The target was the blue light- and temperature-regulated antirepressor YcgF from Verrucomicrobiota, possibly a single domain of it: MSLVRLLYVSHLAKGCGPDELGKILEVSRRNNRKNGVTGALCYSARGFLQCLEGPAAAVNQLYRTIARDDRHLDVTLLDYADIQTRAFGDWSMAYVREDEIDRKILKRIRGAESFDPFDMAAGEAMDLLKEVVRERKEFLARQQAASED

The starting binder was an antibody Fv: VH: DVQLQESGPSLVKPSQTLSLTCSVTGDSILLGSYSWIRKFPGNRLEYMGFVDYDGKTYYNPSLKSRISITRDTSKNQYYLDLNSVTTEDTATYYCANFTLKYWGQGTLVTVSA VL: DIVLTQSPATLSVTPGNSVSLSCRASQSVGTSLHWYQQKSHESPRLLIKYADTLESGIPSRFSGSGSGTDFTLSINSVETEDFGMYFCQQYNRAYSTFGGGTKLEIK

The predicted pose of the binder on its target:
């Protein structure tokens, strides 16, 4: 089975509150682990940006499920490609909120201090996800080292 | 509009466990990480630890042997347990989100015989 | 532990004047340094994140600068509601730590 990467953006429907979204994400993280899907999600009031990685059958099925879900509006595919290695393989779904993103990253990639996933080219969106997830991973590794031992 | 509120006893005896609850409204604890901070008499702030969105916990090493942060995602609440308290644990306890933008109002806990 | 040393401990100022508050880290924290205000009987309020980024809803008279080990919070034309405690906080290393605070008081 070939590994693929899928990148998409969407809006969250107004009727989906934070409590329901949180429960959806919990189920999604569990199902992704079961199905060999990894990825990253950046969330803001202006929309979702998500990367999914895994076996082609699992990723395509998940994307079809997302596209049919009433809680996702304007679902827009930015990129789909075969890959040799995962960018987010350590994460069933890495998650970053817009207000947790260092503005230097946004300015370097977008030339702006705010995040709007619908105004991003696929390359910019992928660079953003890679950068913010890398910073999160490094931060958590430092916390783990301090807490253990 | 995110709001956090601490609840629990205001008086705890030495050697007992200090237990506090943080209730979160306007956001889901599955969408972010949530922290406990305390302020001692004399205005010194101490970061105690946080629980991440996947439930993993990270603690200040000075508290590691005594602290536990847990959560109940069905109630959108998270909890602090601090074991074997002494009078030096007397402080105002705050819950807060990861970026420390949203804070609870604080609850004074006095450890006294 | 990263120690954050704030100076001065107390700063007396007449409203309308400008001030700068210092925070020095014992090791580099990059730009992962944040500033808070706390008034009596209130919770801390985030002012500046990532050394120089003004939090939404904070008056533009507040600004921050610095990187690495030396950081400054500036208040242009201090207003009466600005009096209180100011803390710096780092999140770059190990676990988060706070500075000891600077009290801003009326002269």
């Amino acid at each position: 089975m070939s590994l693929v990467r899928l990148l998409y953006v969407s809006h969250l429907a107004k009727g989906c509150g934070p409590d329901e979204l949180g429960k959806i994400l919990e189920v999604s993280r569990r199902n992704n682990r079961k199905n060999g899907v990894t990825g990253a999600l950046c969330y803001s009031a202006r929309g979702f940006l998500q990367c999914l990685e895994g076996p082609a059958a699992a990723v395509n099925q998940l994307y079809r499920t997302i596209a049919r879900d009433d809680r996702h509006l304007d679902v827009t595919l930015l990129d789909y490609a075969d890959i040799q290695t995962r960018a987010f393989g350590d994460w069933s779904m890495a998650y970053v909120r817009e207000d947790e993103i260092d503005r230097k990253i946004l300015k370097r990639i977008r030339g702006a201090e705010s995040f709007d996933p619908f105004d991003m080219a696929a390359g910019e969106a992928m660079d953003l996800l890679k950068e913010v997830v890398r910073e999160r991973k490094e931060f958590l590794a430092r916390q783990q080292a301090a807490s253990e031992d | 509009d995110v709001q956090l509120q601490e609840s629990g006893p205001s008086l705890v005896k030495p050697s007992q466990t200090l237990s506090l609850t943080c209730s979160v409204t306007g956001d889901s604890i599955l969408l972010g990480s949530y922290s406990w901070i305390r302020k001692f008499p004399g205005n010194r702030l101490e970061y105690m630890g946080f629980v991440d969105y996947d439930g993993k916990t990270y603690y200040n090493p000075s508290l590691k042997s005594r602290i536990s942060i847990t959560r109940d995602t069905s109630k959108n609440q998270y909890y602090l347990d601090l074991n074997s308290v002494t009078t030096e644990d007397t402080a105002t306890y705050y819950c807060a989100n990861f970026t420390l933008k949203y804070w609870g109002q604080g609850t004074l806990v006095t450890v006294s015989a | 532990d990263i120690v954050l040393t704030q100076s001065p401990a107390t700063l007396s100022v007449t409203p309308g004047n400008s001030v700068s508050l210092s925070c020095r880290a014992s090791q580099s924290v990059g730009t992962s340094l944040h500033w808070y205000q706390q008034k009596s009987h209130e919770s801390p309020r985030l002012l500046i994140k990532y050394a120089d980024t003004l939090e939404s809803g904070i008056p533009s008279r507040f600004s921050g600068s610095g990187s690495g080990t030396d950081f400054t919070l500036s208040i242009n034309s201090v207003e009466t509601e600005d009096f209180g405690m100011y803390f710096c906080q780092q999140y770059n290393r190990a676990y988060s730590t706070f500075g000891g605070g600077t009290k801003l008081e009326i002269k």

The site had three parts. Heavy CDR-H1 and heavy Y53 lay against the target's P18–R29 helix and the strand carrying Y95 and R97. Heavy CDR-H3 and light CDR-L2 met target D99–K104. Heavy CDR-H2 and light CDR-L3 followed the target helix bearing R136, F139, L140 and Q143.

All structures and outcomes here were computed, so they are plausible but untested predictions. Numbering is sequential along each chain, rather than by an antibody scheme. Binder residues are marked heavy or light, and unmarked residues are the target's. Each variant was compared with the template, the best design up to that point.

The variant heavy Y53F/T99I gave predicted affinity on a par with the starting design. Without its hydroxyl, heavy F53 lost the hydrogen bond to the Y95 backbone and lay against R29, W91 and A94. Heavy I99 added D99 to its contact with E100. A loss and a gain may have cancelled, and the template stayed.

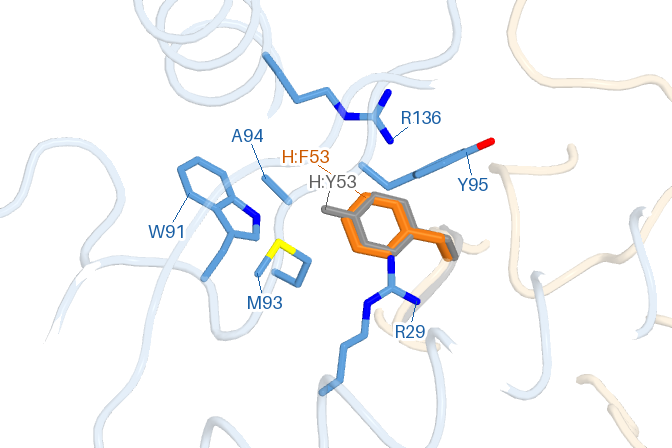
Heavy Y53F near target R29, W91 and Y95, with the old side chain gray, the new one orange and target residues blue. In every panel, a dashed line is a polar contact in that particular model; the text follows the consensus of the predictions, so the two can differ.

With heavy T99I and light N92G in the sequence, predicted affinity was higher. Isoleucine again reached both D99 and E100, plausibly offering more surface to their aliphatic portions than threonine had. Light G92 kept the hydrogen bond to R142, which used its backbone and needed no side chain. Both mutations entered the template.

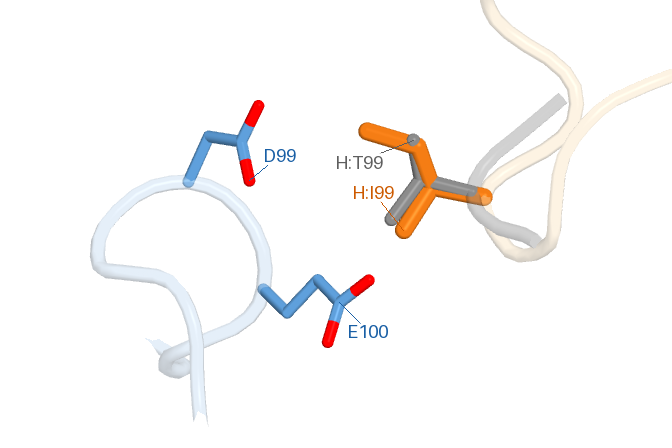
Heavy T99I beside target D99 and E100.

For heavy G26F/F50E, the computed call was far worse. Heavy position 26 only grazed P18, before and after. Heavy F50 had covered F139, L140 and Q143, whereas glutamate paired with R136, and heavy D52 lost its own bridge to that arginine. The new charge seemed a poor exchange for hydrophobic packing.

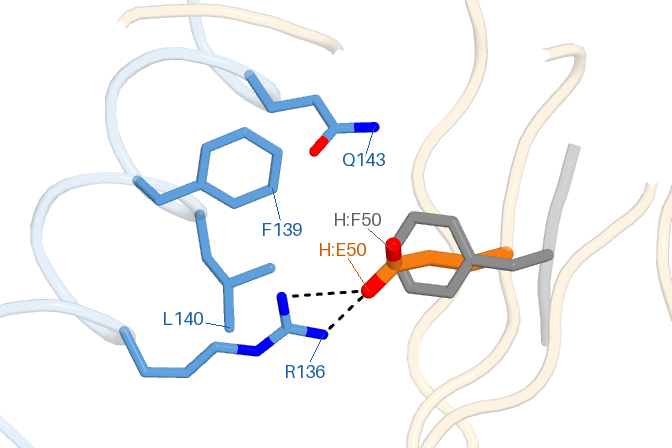
Heavy F50E among target R136, F139, L140 and Q143.

Heavy L31M/Y53V brought no real change in predicted affinity and was not kept. Methionine traded P18 for L25 and made backbone hydrogen bonds to Y95 and R97. Valine kept R29 but no longer reached Y95. Heavy D54 gained a salt bridge to R29, perhaps helping to offset the loss of the heavy S33 and heavy D52 bonds to R136.

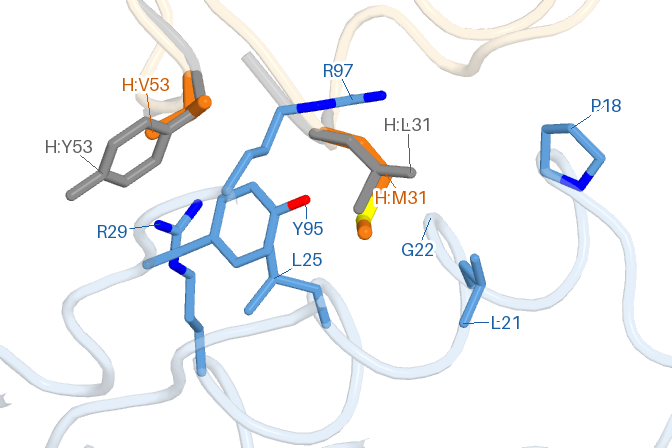
Heavy L31M/Y53V with target L21, L25, R29, Y95 and R97.

Looking at heavy Y34W and light Y95P, the modelled binding verdict was favorable. Neither new residue touched the target steadily, so direct contacts did not explain this. Proline may have stiffened CDR-L3, where light A94 switched from hydrogen bonding with Q143 to resting against it. Both were carried forward.

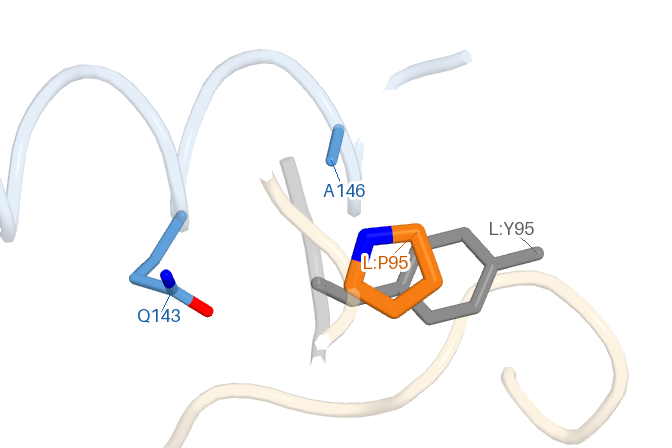
Light Y95P near target Q143 and A146.

The variant heavy Y53V with light A94H gave a large predicted loss. Valine again gave up Y95, and the same two bonds to R136 disappeared. Histidine hydrogen-bonded to Q143 and reached A146, but left R142. Since heavy Y53V had been tolerated in other company, the histidine or the combination may have been responsible.

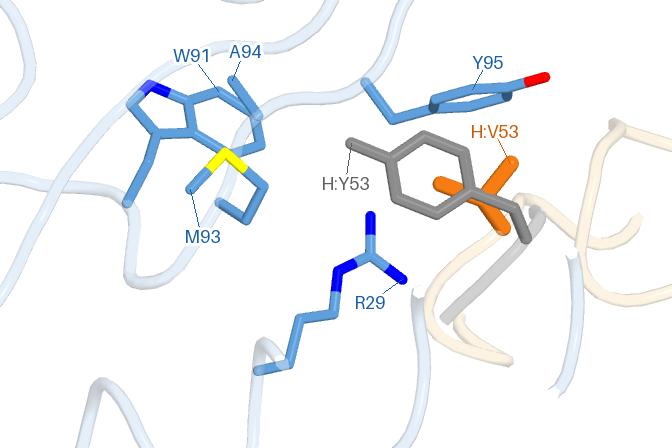
Heavy Y53V near target R29 and Y95.

Once heavy F98S and light T53R were in place, predicted affinity was far lower. Serine hydrogen-bonded to E100 but gave up the ring's contacts with R136 and F139. Light R53 still lay against R103, now putting two positive charges together. Both lost packing and repulsion could have contributed.

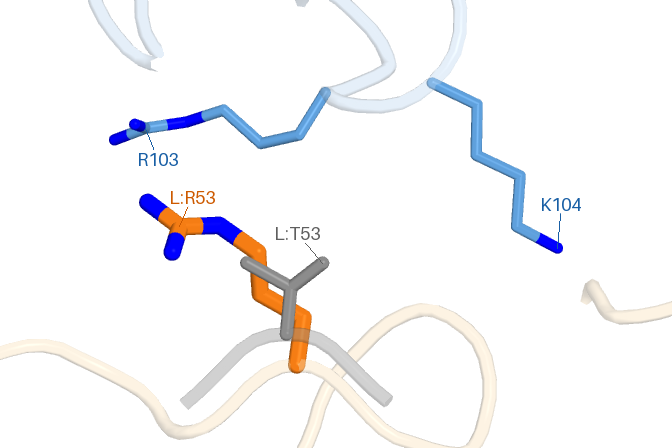
Light T53R beside target R103 and K104.

For heavy F50L and light T53I, the computed call was far worse. The complex could not be placed reliably, so the new contacts were unknown. Leucine may have been too small to replace the ring over F139 and L140, though the light mutation at the R103 contact could not be excluded.

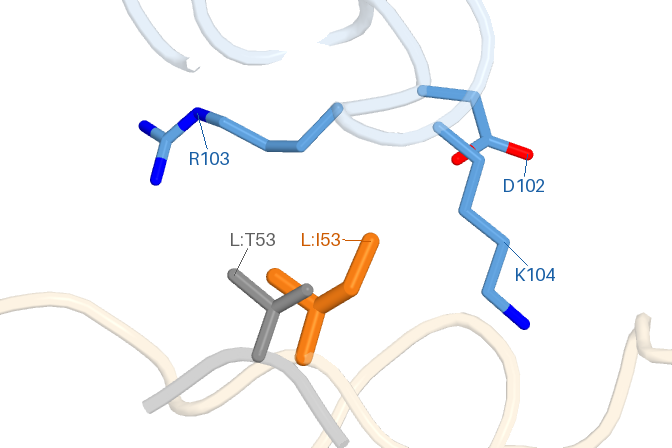
Light T53I with target D102, R103 and K104.

Heavy S33E with light T53R had a large loss of affinity as its predicted outcome. Glutamate turned a hydrogen bond to R136 into a salt bridge, and light R53 paired with D102, although close to the positive K104. Meanwhile heavy L31 lost its backbone bonds to Y95 and R97. The longer side chains seemed to gain ion pairs at the expense of the surrounding fit.

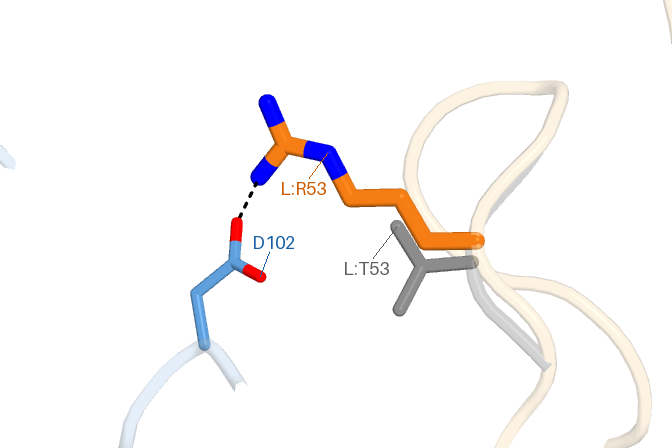
Light T53R near target D102, with the old binder laid onto the new pose.

Looking at light G92N/P95L, the modelled binding verdict was unfavorable. The restored asparagine made the same backbone bond to R142, and leucine only brushed Q143 and A146. Light A94 returned to hydrogen bonding with Q143, while heavy L31 and heavy Y53 lost their bonds to Y95. Glycine and proline may have favored a loop shape that seated the whole Fv better.

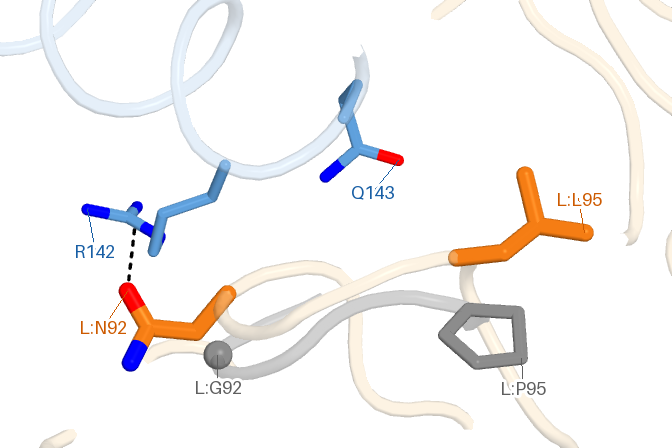
Light G92N/P95L near target R142 and Q143.

The variant light Y91N/R93Q gave a predicted affinity gain. The smaller light N91 still touched F139, and light position 93 had no lasting contact either way. Light K49 gained a hydrogen bond to the D99 backbone. Removing a positive charge from the loop facing R142 may have helped, but the contacts left the cause unclear. This became the template.

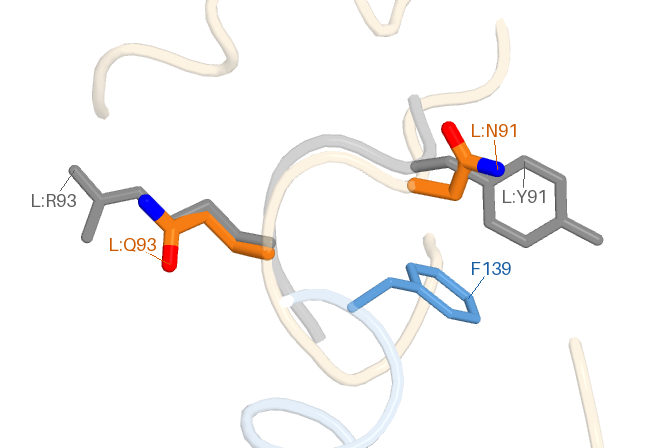
Light Y91N/R93Q with target F139.

With heavy G32D/I99V in the sequence, predicted affinity was essentially unchanged, as was the template. Aspartate formed a salt bridge to R97, which glycine had only skimmed, but also approached the negative E100, so attraction and repulsion may have balanced. Valine kept both of isoleucine's contacts, D99 and E100.

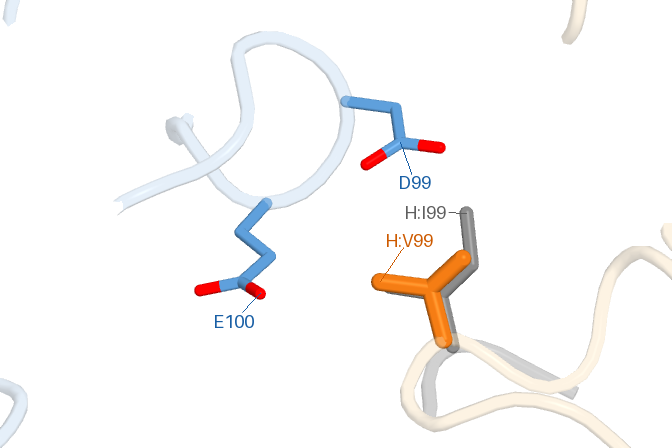
Heavy I99V beside target D99 and E100.

For heavy D27N/Y53D, the computed call was worse. Neutral heavy N27 lost the salt bridge to R97 and rested on P18. Heavy D53 paired with R29 but abandoned Y95, and heavy L31 lost its backbone bonds too. The new ion pair apparently could not replace this hold on the strand.

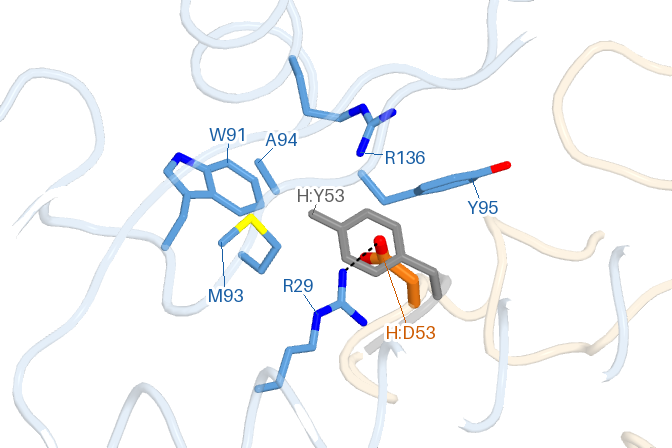
Heavy Y53D near target R29 and Y95.

Heavy S28I/D52Y produced about the same predicted affinity and was not adopted. Isoleucine extended the P18 contact to D19. Tyrosine replaced the R136 salt bridge with a hydrogen bond and lay against R136 and L140, while heavy S33 lost its bond to R136. Added packing may have made up for the missing charge.

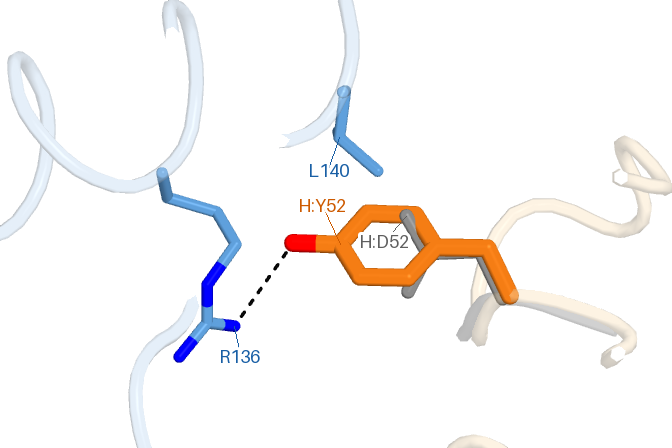
Heavy D52Y against target R136 and L140.

Looking at heavy F98Y and light T53I, the modelled binding verdict was unfavorable. Tyrosine kept E100 and F139 but lost R136, and heavy F50 slipped off F139, suggesting little room for the hydroxyl. Light I53 kept R103 and added E113, though its own effect could not be separated.

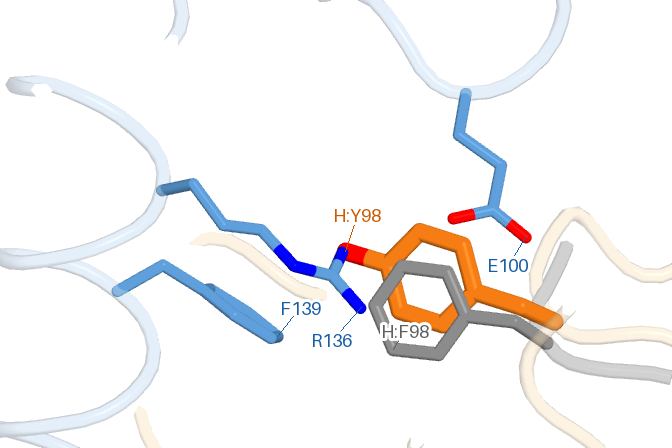
Heavy F98Y among target E100, R136 and F139.

The variant heavy L31W/Y53F gave a predicted loss. Tryptophan kept L21 and Y95 and reached Y43, but lost P18, G22 and both backbone bonds to the strand, suggesting it was too bulky. Heavy F53 again shifted toward W91 without the bond to Y95.

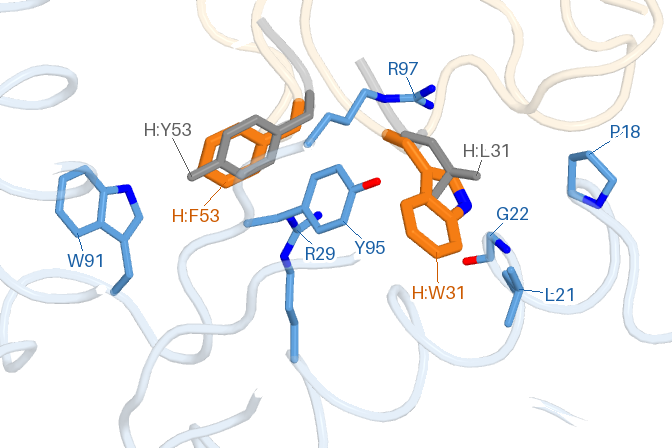
Heavy L31W/Y53F with target P18, L21, G22, W91 and Y95.

The best design combined heavy Y34W/T99I with light Y91N/N92G/R93Q/Y95P. It had a confidently modelled interface and was predicted to bind far better than the start: VH: DVQLQESGPSLVKPSQTLSLTCSVTGDSILLGSWSWIRKFPGNRLEYMGFVDYDGKTYYNPSLKSRISITRDTSKNQYYLDLNSVTTEDTATYYCANFILKYWGQGTLVTVSA VL: DIVLTQSPATLSVTPGNSVSLSCRASQSVGTSLHWYQQKSHESPRLLIKYADTLESGIPSRFSGSGSGTDFTLSINSVETEDFGMYFCQQNGQAPSTFGGGTKLEIK

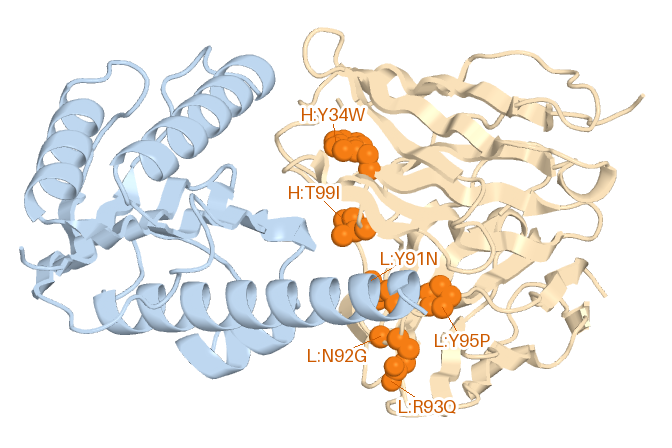
The final complex, with the target pale blue, the binder pale orange and side chains that differ from the start as orange spheres.

Because mutations came in pairs, the preferences at single positions remained inferences. The predictions favored phenylalanine at heavy 50 and heavy 98 around F139, with heavy Y58 covering L140 and Q143. Along the strand, they favored a medium hydrophobic residue at heavy 31, tyrosine at heavy 53 to reach the Y95 backbone, and aspartate at heavy 27 for R97. R136 suited heavy S33 plus aspartate or tyrosine at heavy 52, while D99 and E100 suited isoleucine or valine at heavy 99. The preferred light CDR-L3 was compact, with light N91, G92, A94 and P95.

The predictions argued against replacing either central phenylalanine, putting tryptophan at heavy 31, or placing arginine at light 53 beside R103 and K104. Above all, they gave no reward for new salt bridges made at the cost of existing packing and backbone hydrogen bonds.